Client: The target is a bacterial MarR family transcriptional regulator: MAVGLQPSRLLAAHLQMERQEGLTLFKLTADAQARLEDLLVRLKGVGLTSEEQAELDAMAELDRIFTYINAQLALAQGQASGP

The starting antibody Fv, with its heavy chain (HC) and light chain (LC) each numbered sequentially, is: VH: QVQLQQSDAELVKPGASVKISCKASGYSVILLFIHWVKQKPEQGLEWIGYIDVKDGDTKYNEKFKGKATLTADKSSSTAYMQLNSLTSEDSAVYFCKMIVLGYWGQGTTLTVSS VL: DIVMTQSQKFMSTSLGNRVSVTCKASQNVGEQVAWFQQKPGQSPKTLIYSADGRASGVPDRFTGSGSGTDFTLTINNVQSEDLAEYFCQQTYGYPYTFGGGTKLEIK

Backbone model:
């Protein structure tokens, strides 16, 4: 990917928000998920170019960020529920 | 800062077995391609093999087949390497490493002594 | 097995200088070469992947180059913390193999 590893640029291309049972979840788009899985297959096989490895590493960091954000959102919504 | 955390140093007798662990917290299991590397005191690094923690898929350096067995626990994001029939030639520091993001564990020193 | 040769076992340089560590593969490995730094008593740290890709958090004074059989790690503006051993590794074919290492001293 020619775009740098800055998170703000990656969000525009790779983030979707999904509402499920009152929760807002951050996740990779279907296209981004498919790309991630393709890169992982190639990593085990033919290997990656430096640009592809940087892309994979950036996606791995985004996935971690989304997991953290979603956990915080679930916690905040659980704490907000009351009589 | 999520790191690869390896089990503590081991001092064992010849003929024993040891199982070294490598825990990778904070990442999706699909990213966990864990490679194992041996480093002897006189230097030199040898690739032992890898395990894909997601499904247990393994690849071994032929030199280490029968010596090393790689396993994983998907639910705890932990990879294991068992070393069998230990001799003084197995005394080394053993590292796990994650290809994605390029992280290395802190190393586990194995000393095989009579 | 693919042999990775680092012909310079020891190198000595001064602060601020530029140094190049070389690695030669026994066959064409494309760009599938990584470089690692290991300081005394520490685990290795990934510097370069896929010949020229700098890993996250690695200063831009570290650069990788090469393809095929000849690979170079260049350290510009050498700092005192660069005192370490440097290893190449091919990831083109199993078993993956490492070079013998190059120890950098800083005067």
């Amino acid at each position: 990917m020619a775009v740098g590893l800055q998170p703000s640029r990656l969000l525009a291309a790779h983030l979707q928000m999904e509402r499920q049972e009152g929760l807002t979840l951050f996740k990779l788009t279907a296209d981004a998920q498919a790309r991630l899985e393709d890169l992982l297959v190639r990593l085990k096989g033919v290997g990656l170019t430096s640009e592809e490895q940087a892309e994979l590493d950036a996606m791995a960091e985004l996935d971690r960020i989304f997991t953290y954000i979603n956990a915080q959102l679930a916690l905040a919504q659980g704490q907000a529920s009351g009589p | 800062q999520v790191q690869l955390q390896q089990s503590d140093a081991e001092l064992v007798k010849p003929g024993a077995s040891v199982k070294i662990s490598c825990k990778a917290s904070g990442y999706s299991v699909i990213l966990l391609f864990i490679h194992w590397v041996k480093q002897k005191p006189e230097q030199g690094l040898e690739w032992i093999g890898y395990i894909d923690v997601k499904d247990g898929d393994t690849k071994y350096n032929e030199k280490f087949k029968g010596k090393a067995t790689l396993t994983a626990d998907k639910s705890s994001s932990t990879a294991y390497m068992q070393l069998n029939s230990l001799t003084s030639e197995d005394s080394a520091v053993y590292f796990c490493k994650m290809i994605v993001l390029g992280y290395w564990g802190q190393g586990t020193t194995l000393t095989v002594s009579s | 097995d693919i042999v990775m040769t680092q012909s310079q076992k020891f190198m000595s340089t001064s602060l601020g200088n530029r140094v190049s560590v070389t690695c030669k593969a026994s066959q064409n490995v494309g760009e599938q070469v990584a470089w690692f730094q290991q300081k005394p008593g520490q685990s290795p740290k990934t510097l370069i992947y896929s010949a020229d890709g700098r890993a996250s958090g690695v200063p831009d004074r570290f650069t990788g180059s090469g393809s095929g059989t000849d690979f170079t790690l260049t350290i510009n503006n050498v700092q005192s913390e660069d005192l370490a051993e440097y290893f190449c590794q091919q990831t083109y074919g199993y078993p993956y193999t490492f070079g013998g290492g190059t120890k950098l001293e800083i005067k």

Consultant: All structures and outcomes here are model predictions, not experimental findings.

Client: In the first round, does HC I30V/L101I reduce predicted affinity for the target?

Consultant: Yes, it seems to decrease, so the starting design remains our template. HC I30, in CDR-H1, rests against target L40, which the shorter valine only grazes. In CDR-H3, isoleucine keeps the leucine's contacts with target D57, A60 and E61. LC Q32 also slips off target G47. Thinner hydrophobic packing may contribute, though the substitutions aren't separated.

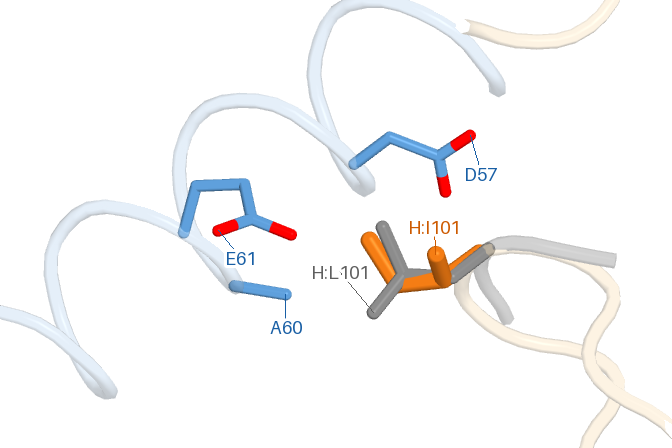
HC L101I beside target D57, A60 and E61, with the old side chain gray, the new one orange and target residues blue. Here and below, any dashes link polar atoms that lie close in one sampled model; only those that persist from model to model count as bonds in the text.

Client: What does HC V100I with LC Q32N do to predicted affinity?

Consultant: Lowers it, and the template stays. HC V100 normally meets target L56, while LC Q32, in CDR-L1, touches target G47 and hydrogen-bonds to the L48 backbone. Isoleucine might crowd the helix, or asparagine fall short of the loop, but the variant has no reliable pose to inspect.

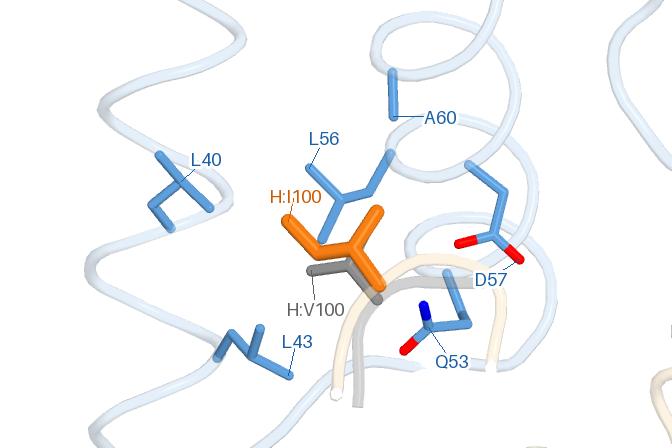
HC V100I among target L43, Q53, L56 and D57.

Client: Does predicted binding survive HC S28R with LC Q32R intact?

Consultant: Yes, and it improves, making this the new template. HC S28 hydrogen-bonds to target D63; arginine forms a salt bridge there and also hydrogen-bonds to target Q33. LC R32 trades the glutamine's contacts for a hydrogen bond to the target V46 backbone. Long hydrogen-bond donors plausibly suit both an acidic side chain and a loop's exposed carbonyls.

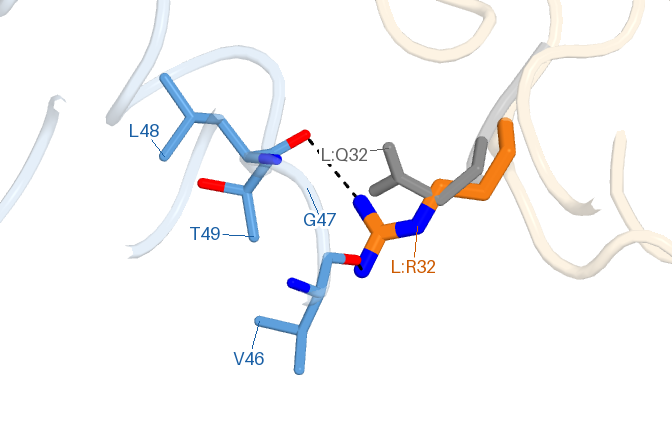
LC Q32R near target V46, G47 and L48.

Client: True or false: HC L31W/L101Y would outperform the template in predicted binding.

Consultant: False, it would underperform badly, so neither carries forward. HC L31 sits against target L36, L40 and A60. Tryptophan leaves L40, adds L56 and M59, and hydrogen-bonds to D63. HC Y101 hydrogen-bonds to target E61 but loses A60. Meanwhile, HC I30 leaves target L40 and HC R28 loses target Q33. Despite their new contacts, the two bulky rings may unsettle their neighbors.

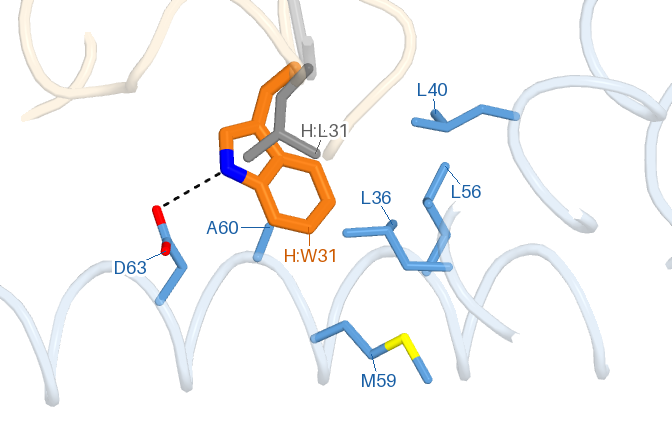
HC L31W among target L36, L40, M59, A60 and D63.

Client: Tell me whether HC I30V/L101F is expected to gain or lose affinity.

Consultant: It loses affinity and is set aside. HC V30 again scarcely reaches target L40. HC F101 preserves the leucine's contacts, including the backbone hydrogen bond to target D57, but HC Y103 loses its hydrogen bond to target E61. I30V has now featured in two setbacks, which casts suspicion on it without isolating it.

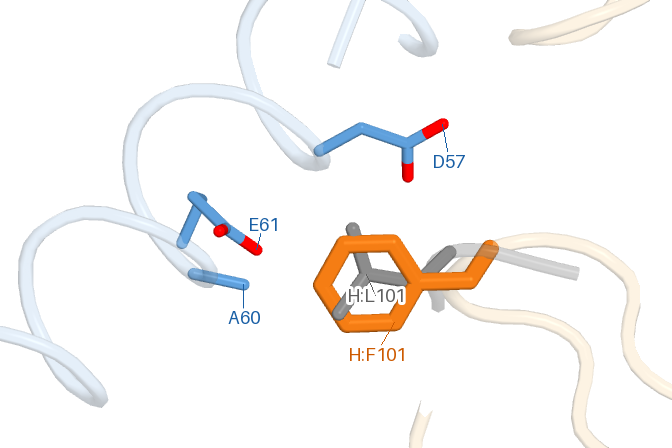
HC L101F beside target D57, A60 and E61.

Client: For predicted binding, is HC L31P with LC D52G an upgrade or a downgrade?

Consultant: A large downgrade, so we keep the template. No dependable pose emerges. Proline could distort CDR-H1 where leucine meets target L36, L40 and A60, while glycine removes the CDR-L2 side chain that hydrogen-bonds to target S50. Either could be responsible.

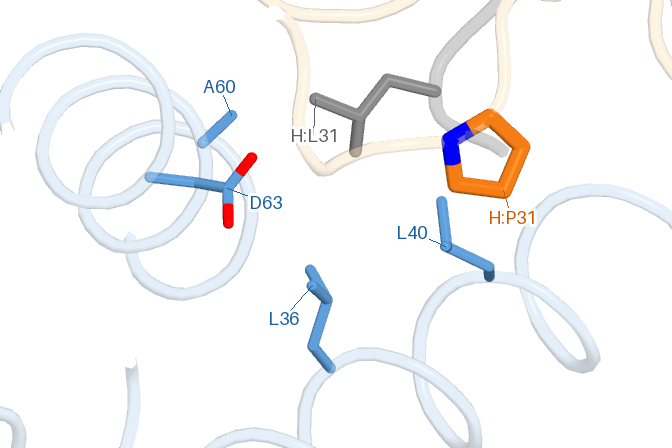
HC L31P laid onto the template's pose, near target L36, L40 and A60.

Client: Does HC R28S/I99E reduce predicted affinity?

Consultant: No, it seems steady, and the template stands. HC S28 replaces the salt bridge to target D63 with hydrogen bonds and gives up target Q33. In CDR-H3, E99 lies against target L43 as isoleucine does, presumably through its methylene groups. This hints that LC R32 supplies the earlier gain, unless E99 is compensating for the lost arginine.

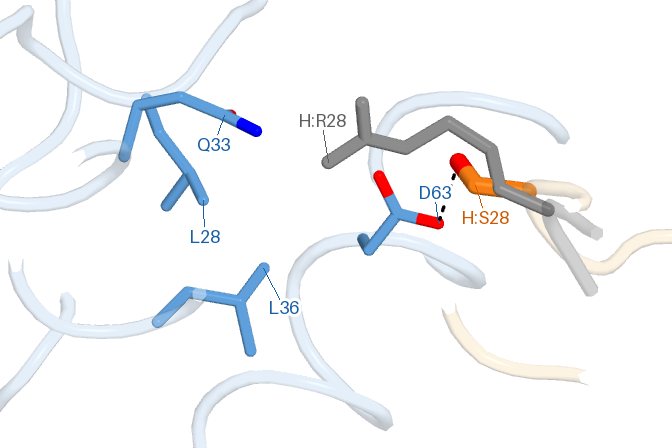
HC R28S near target Q33, L36 and D63.

Client: What does LC R32E/G53Y do to computed affinity?

Consultant: Lowers it, so both are dropped. LC E32 loses the hydrogen bond to the target V46 backbone and only brushes L48; a carboxylate cannot donate to a carbonyl. In CDR-L2, G53 hardly meets the target, whereas tyrosine reaches target Q53 and A54. However, LC S50 swaps its hydrogen bond from the target L48 backbone to target S50, and HC Y103 loses target E61. A looser hold on the loop may outweigh the added packing.

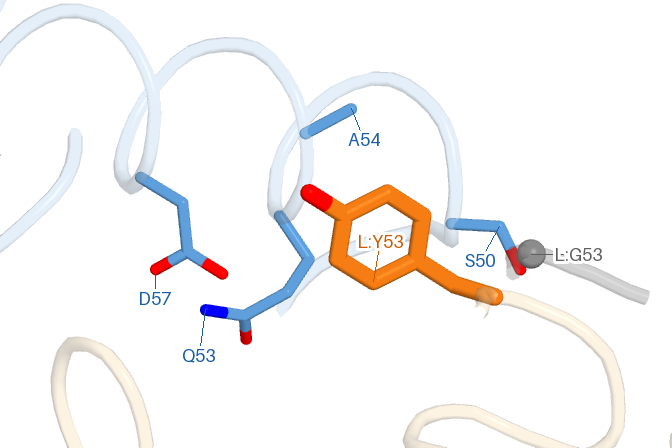
LC G53Y beside target S50, Q53 and A54.

Client: Is binding predicted to survive HC F33V with LC S50R intact?

Consultant: No, it weakens, and the template is unchanged. HC F33, in CDR-H1, spans target L40, L43 and K44; valine retains only K44. LC R50 lies along target L48 and T49 but lacks the serine's hydrogen bond to the L48 backbone, and LC D52 loses its bond to target S50. Both hydrophobic and polar contacts suffer, so I can't apportion the loss.

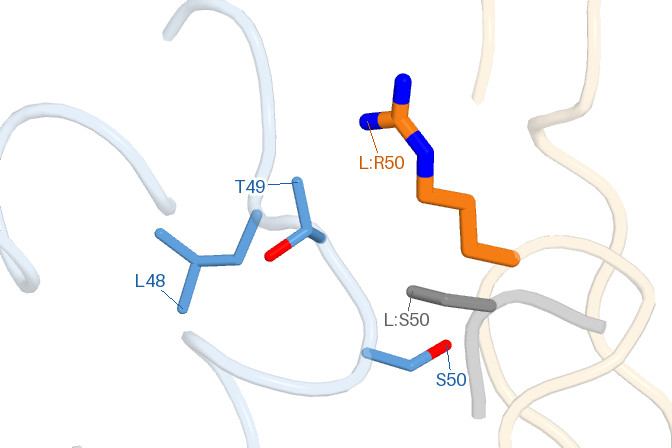
LC S50R beside target L48, T49 and S50.

Client: True or false: HC I30T with LC G53V would beat the template in predicted binding.

Consultant: False, it would fall far short and goes no further. Threonine puts a smaller, polar side chain where HC I30 meets target L40. Valine adds bulk where LC G53 skims target S50, possibly straining CDR-L2. With the pose uncertain, these explanations are guesses.

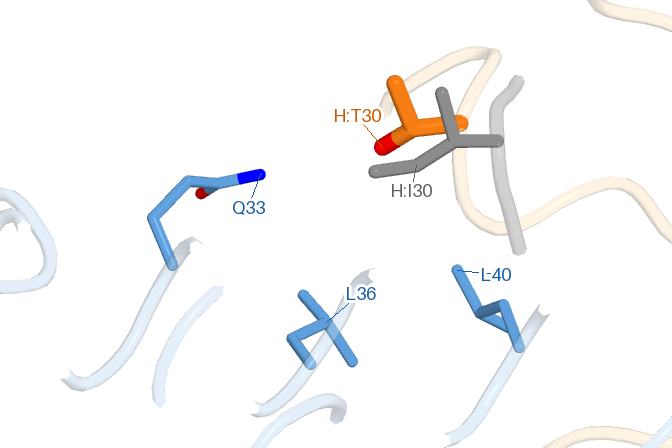
HC I30T near target Q33, L36 and L40.

Client: Tell me whether HC L31F/G102Q gains or loses predicted affinity.

Consultant: It gains affinity and becomes the template. HC F31 keeps target L36 and A60, exchanging L40 for D63. In CDR-H3, Q102 just brushes target Q53, where glycine has no lasting contact. HC Y27 picks up target E61, while HC R28 loses target Q33 and HC L101 loses target A60. Phenylalanine may fill this largely nonpolar patch better than leucine without tryptophan's bulk, though glutamine could also contribute.

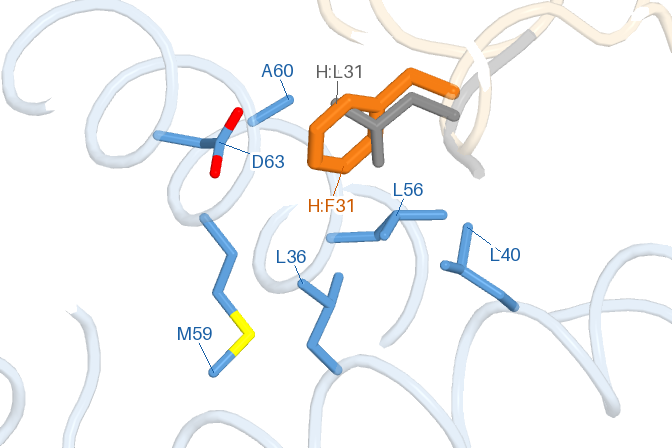
HC L31F among target L36, L40, A60 and D63.

Client: Is HC F31H with LC R32I a predicted upgrade or downgrade?

Consultant: A steep downgrade, and neither is kept. The model cannot place this variant with confidence. Histidine brings a more polar ring to target L36 and A60, and isoleucine's side chain cannot replace the hydrogen bond from LC R32 to the target V46 backbone. Either mismatch might matter.

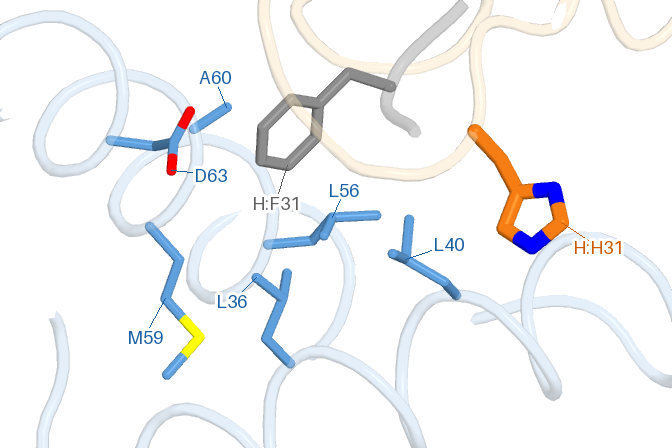
HC F31H laid onto the template's pose, near target L36, A60 and D63.

Client: Does HC F31V with LC D52Q reduce expected affinity?

Consultant: Yes, it seems to drop sharply, so the template holds. HC V31 gives up target L36, A60 and D63 for a glancing contact with L40. LC Q52 loses the aspartate's hydrogen bond to target S50. The binder shifts, and HC Y27 comes off target A60. Valine is probably too small for this patch, although the lost hydrogen bond may count too.

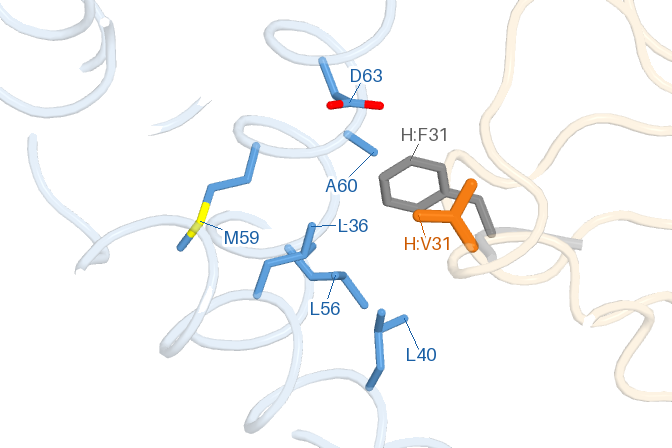
HC F31V near target L36, L40, A60 and D63.

Client: What does LC R32W/G53D do to predicted affinity?

Consultant: Lowers it greatly, and both are discarded. There is no trustworthy pose. Tryptophan replaces the flexible arginine that meets target V46 and G47 with a rigid ring system. Aspartate, replacing glycine near target S50, adds negative charge beside LC D52. Both seem awkward, but the cause is unresolved.

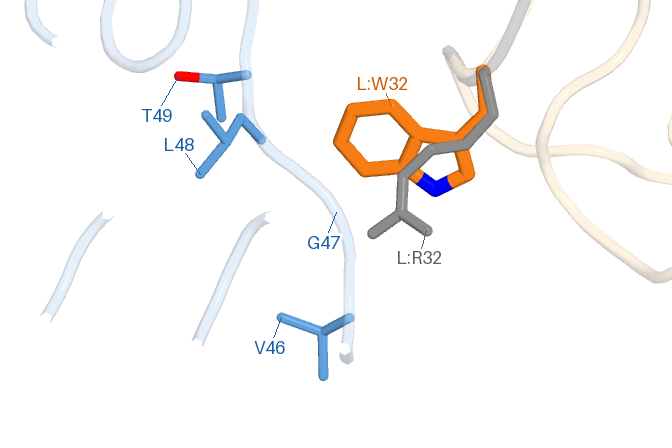
LC R32W laid onto the template's pose, near target V46, G47 and L48.

Client: Does predicted binding come through HC Y27I/F33L intact?

Consultant: Yes, and it improves, so both enter the template. In CDR-H1, Y27 contacts target A60, E61 and R64, whereas isoleucine makes no stable contact. HC L33 keeps target L43 and K44 but releases L40, as does HC I30. Elsewhere, HC Y50 meets target K44 and the HC I99 backbone hydrogen-bonds to target Q53, though HC K54 comes close to the like-charged K44. The smaller side chains may let the binder settle better, but contacts alone don't clearly explain the gain.

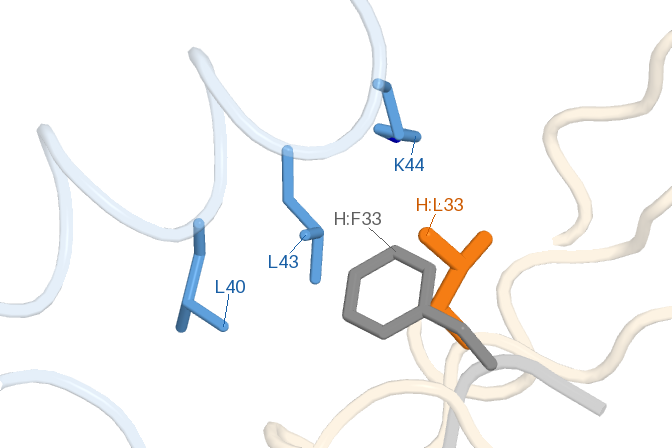
HC F33L beside target L40, L43 and K44.

Client: True or false: HC F31L/L33A is expected to outperform the template.

Consultant: False, it would trail by a wide margin, so the template stays. HC L31 keeps the phenylalanine's partners and adds target L40, but HC A33 loses both target L43 and K44. HC I30 now touches target E37, and HC I99 loses its backbone bond to target Q53. Since leucine at 31 serves in earlier templates, I suspect the gap left by alanine most.

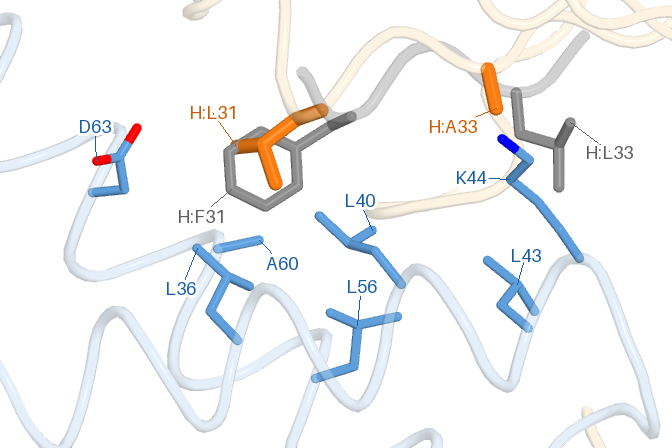
HC F31L/L33A among target L36, L40, L43, K44, A60 and D63.

Client: Tell me whether HC L101T with LC S50D gains or loses computed affinity.

Consultant: It loses affinity and isn't adopted. HC T101 retains the backbone hydrogen bond to target D57 but no longer reaches A60 or E61. LC D50 bonds to the backbone of target S50 instead of L48, and LC D52 loses its own bond to target S50. Reduced helix coverage and a rearranged polar network are both plausible costs.

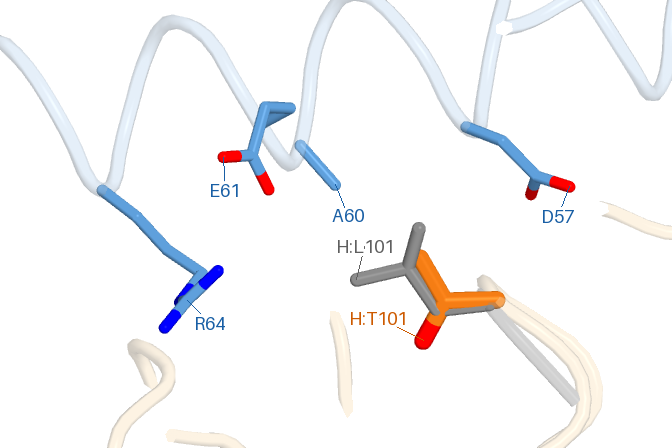
HC L101T beside target D57, A60 and E61.

Client: For predicted binding, is HC I99V with LC Y49F an upgrade or a downgrade?

Consultant: Neither; it's a sideways move, and the template remains. HC V99 keeps the contact with target L43 and the backbone bond to target Q53. In the framework, LC F49 lies against target S50 and Q53 just as tyrosine does. The missing carbon and hydroxyl appear dispensable.

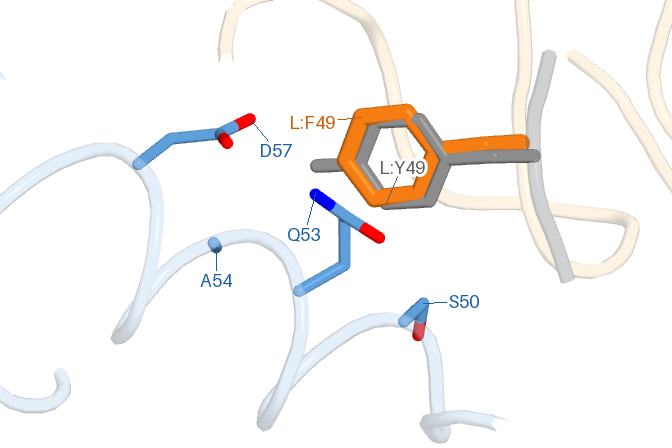
LC Y49F near target S50, Q53 and A54.

Client: Which design is best overall?

Consultant: The one carrying HC Y27I/S28R/L31F/F33L/G102Q and LC Q32R. Its predicted binding is far better than the start's, with moderate confidence in the interface.

Its sequence is: VH: QVQLQQSDAELVKPGASVKISCKASGIRVIFLLIHWVKQKPEQGLEWIGYIDVKDGDTKYNEKFKGKATLTADKSSSTAYMQLNSLTSEDSAVYFCKMIVLQYWGQGTTLTVSS VL: DIVMTQSQKFMSTSLGNRVSVTCKASQNVGERVAWFQQKPGQSPKTLIYSADGRASGVPDRFTGSGSGTDFTLTINNVQSEDLAEYFCQQTYGYPYTFGGGTKLEIK

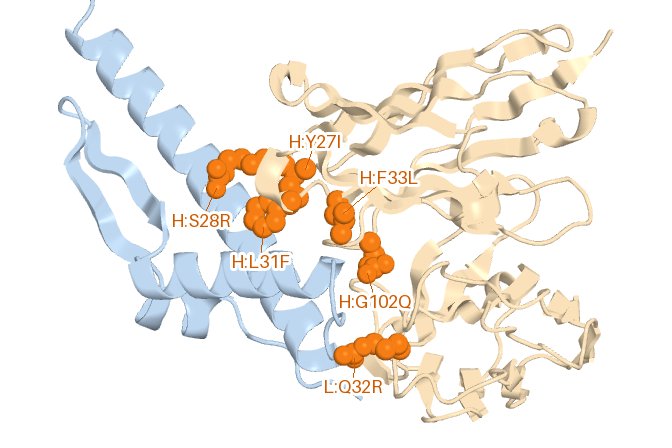
The final complex, with the target pale blue, the binder pale orange and side chains that differ from the start as orange spheres.

Client: What does this target want from a binder?

Consultant: The predictions favor hydrophobic side chains of fitted size on its helices, though paired substitutions leave individual credit uncertain. That means phenylalanine at HC 31 against target L36 and A60, leucine at HC 33 against target L43 and K44, valine at HC 100 against target L56, and leucine at HC 101 along target D57, A60 and E61. HC 99 appears more tolerant, and LC 49 accepts tyrosine or phenylalanine.

Around these, they favor complementary polar groups. HC D52, D55 and D57 form salt bridges with target K44, and HC R28 with target D63, although serine may suffice at 28. LC R32 and S50 hydrogen-bond to the backbone of the target's V46 to T49 loop, and LC D52 to target S50.

They argue against shrinking HC I30, putting valine or alanine at HC 33, straying from phenylalanine at HC 31, enlarging LC G53, or giving up the light chain's hydrogen bonds to that loop.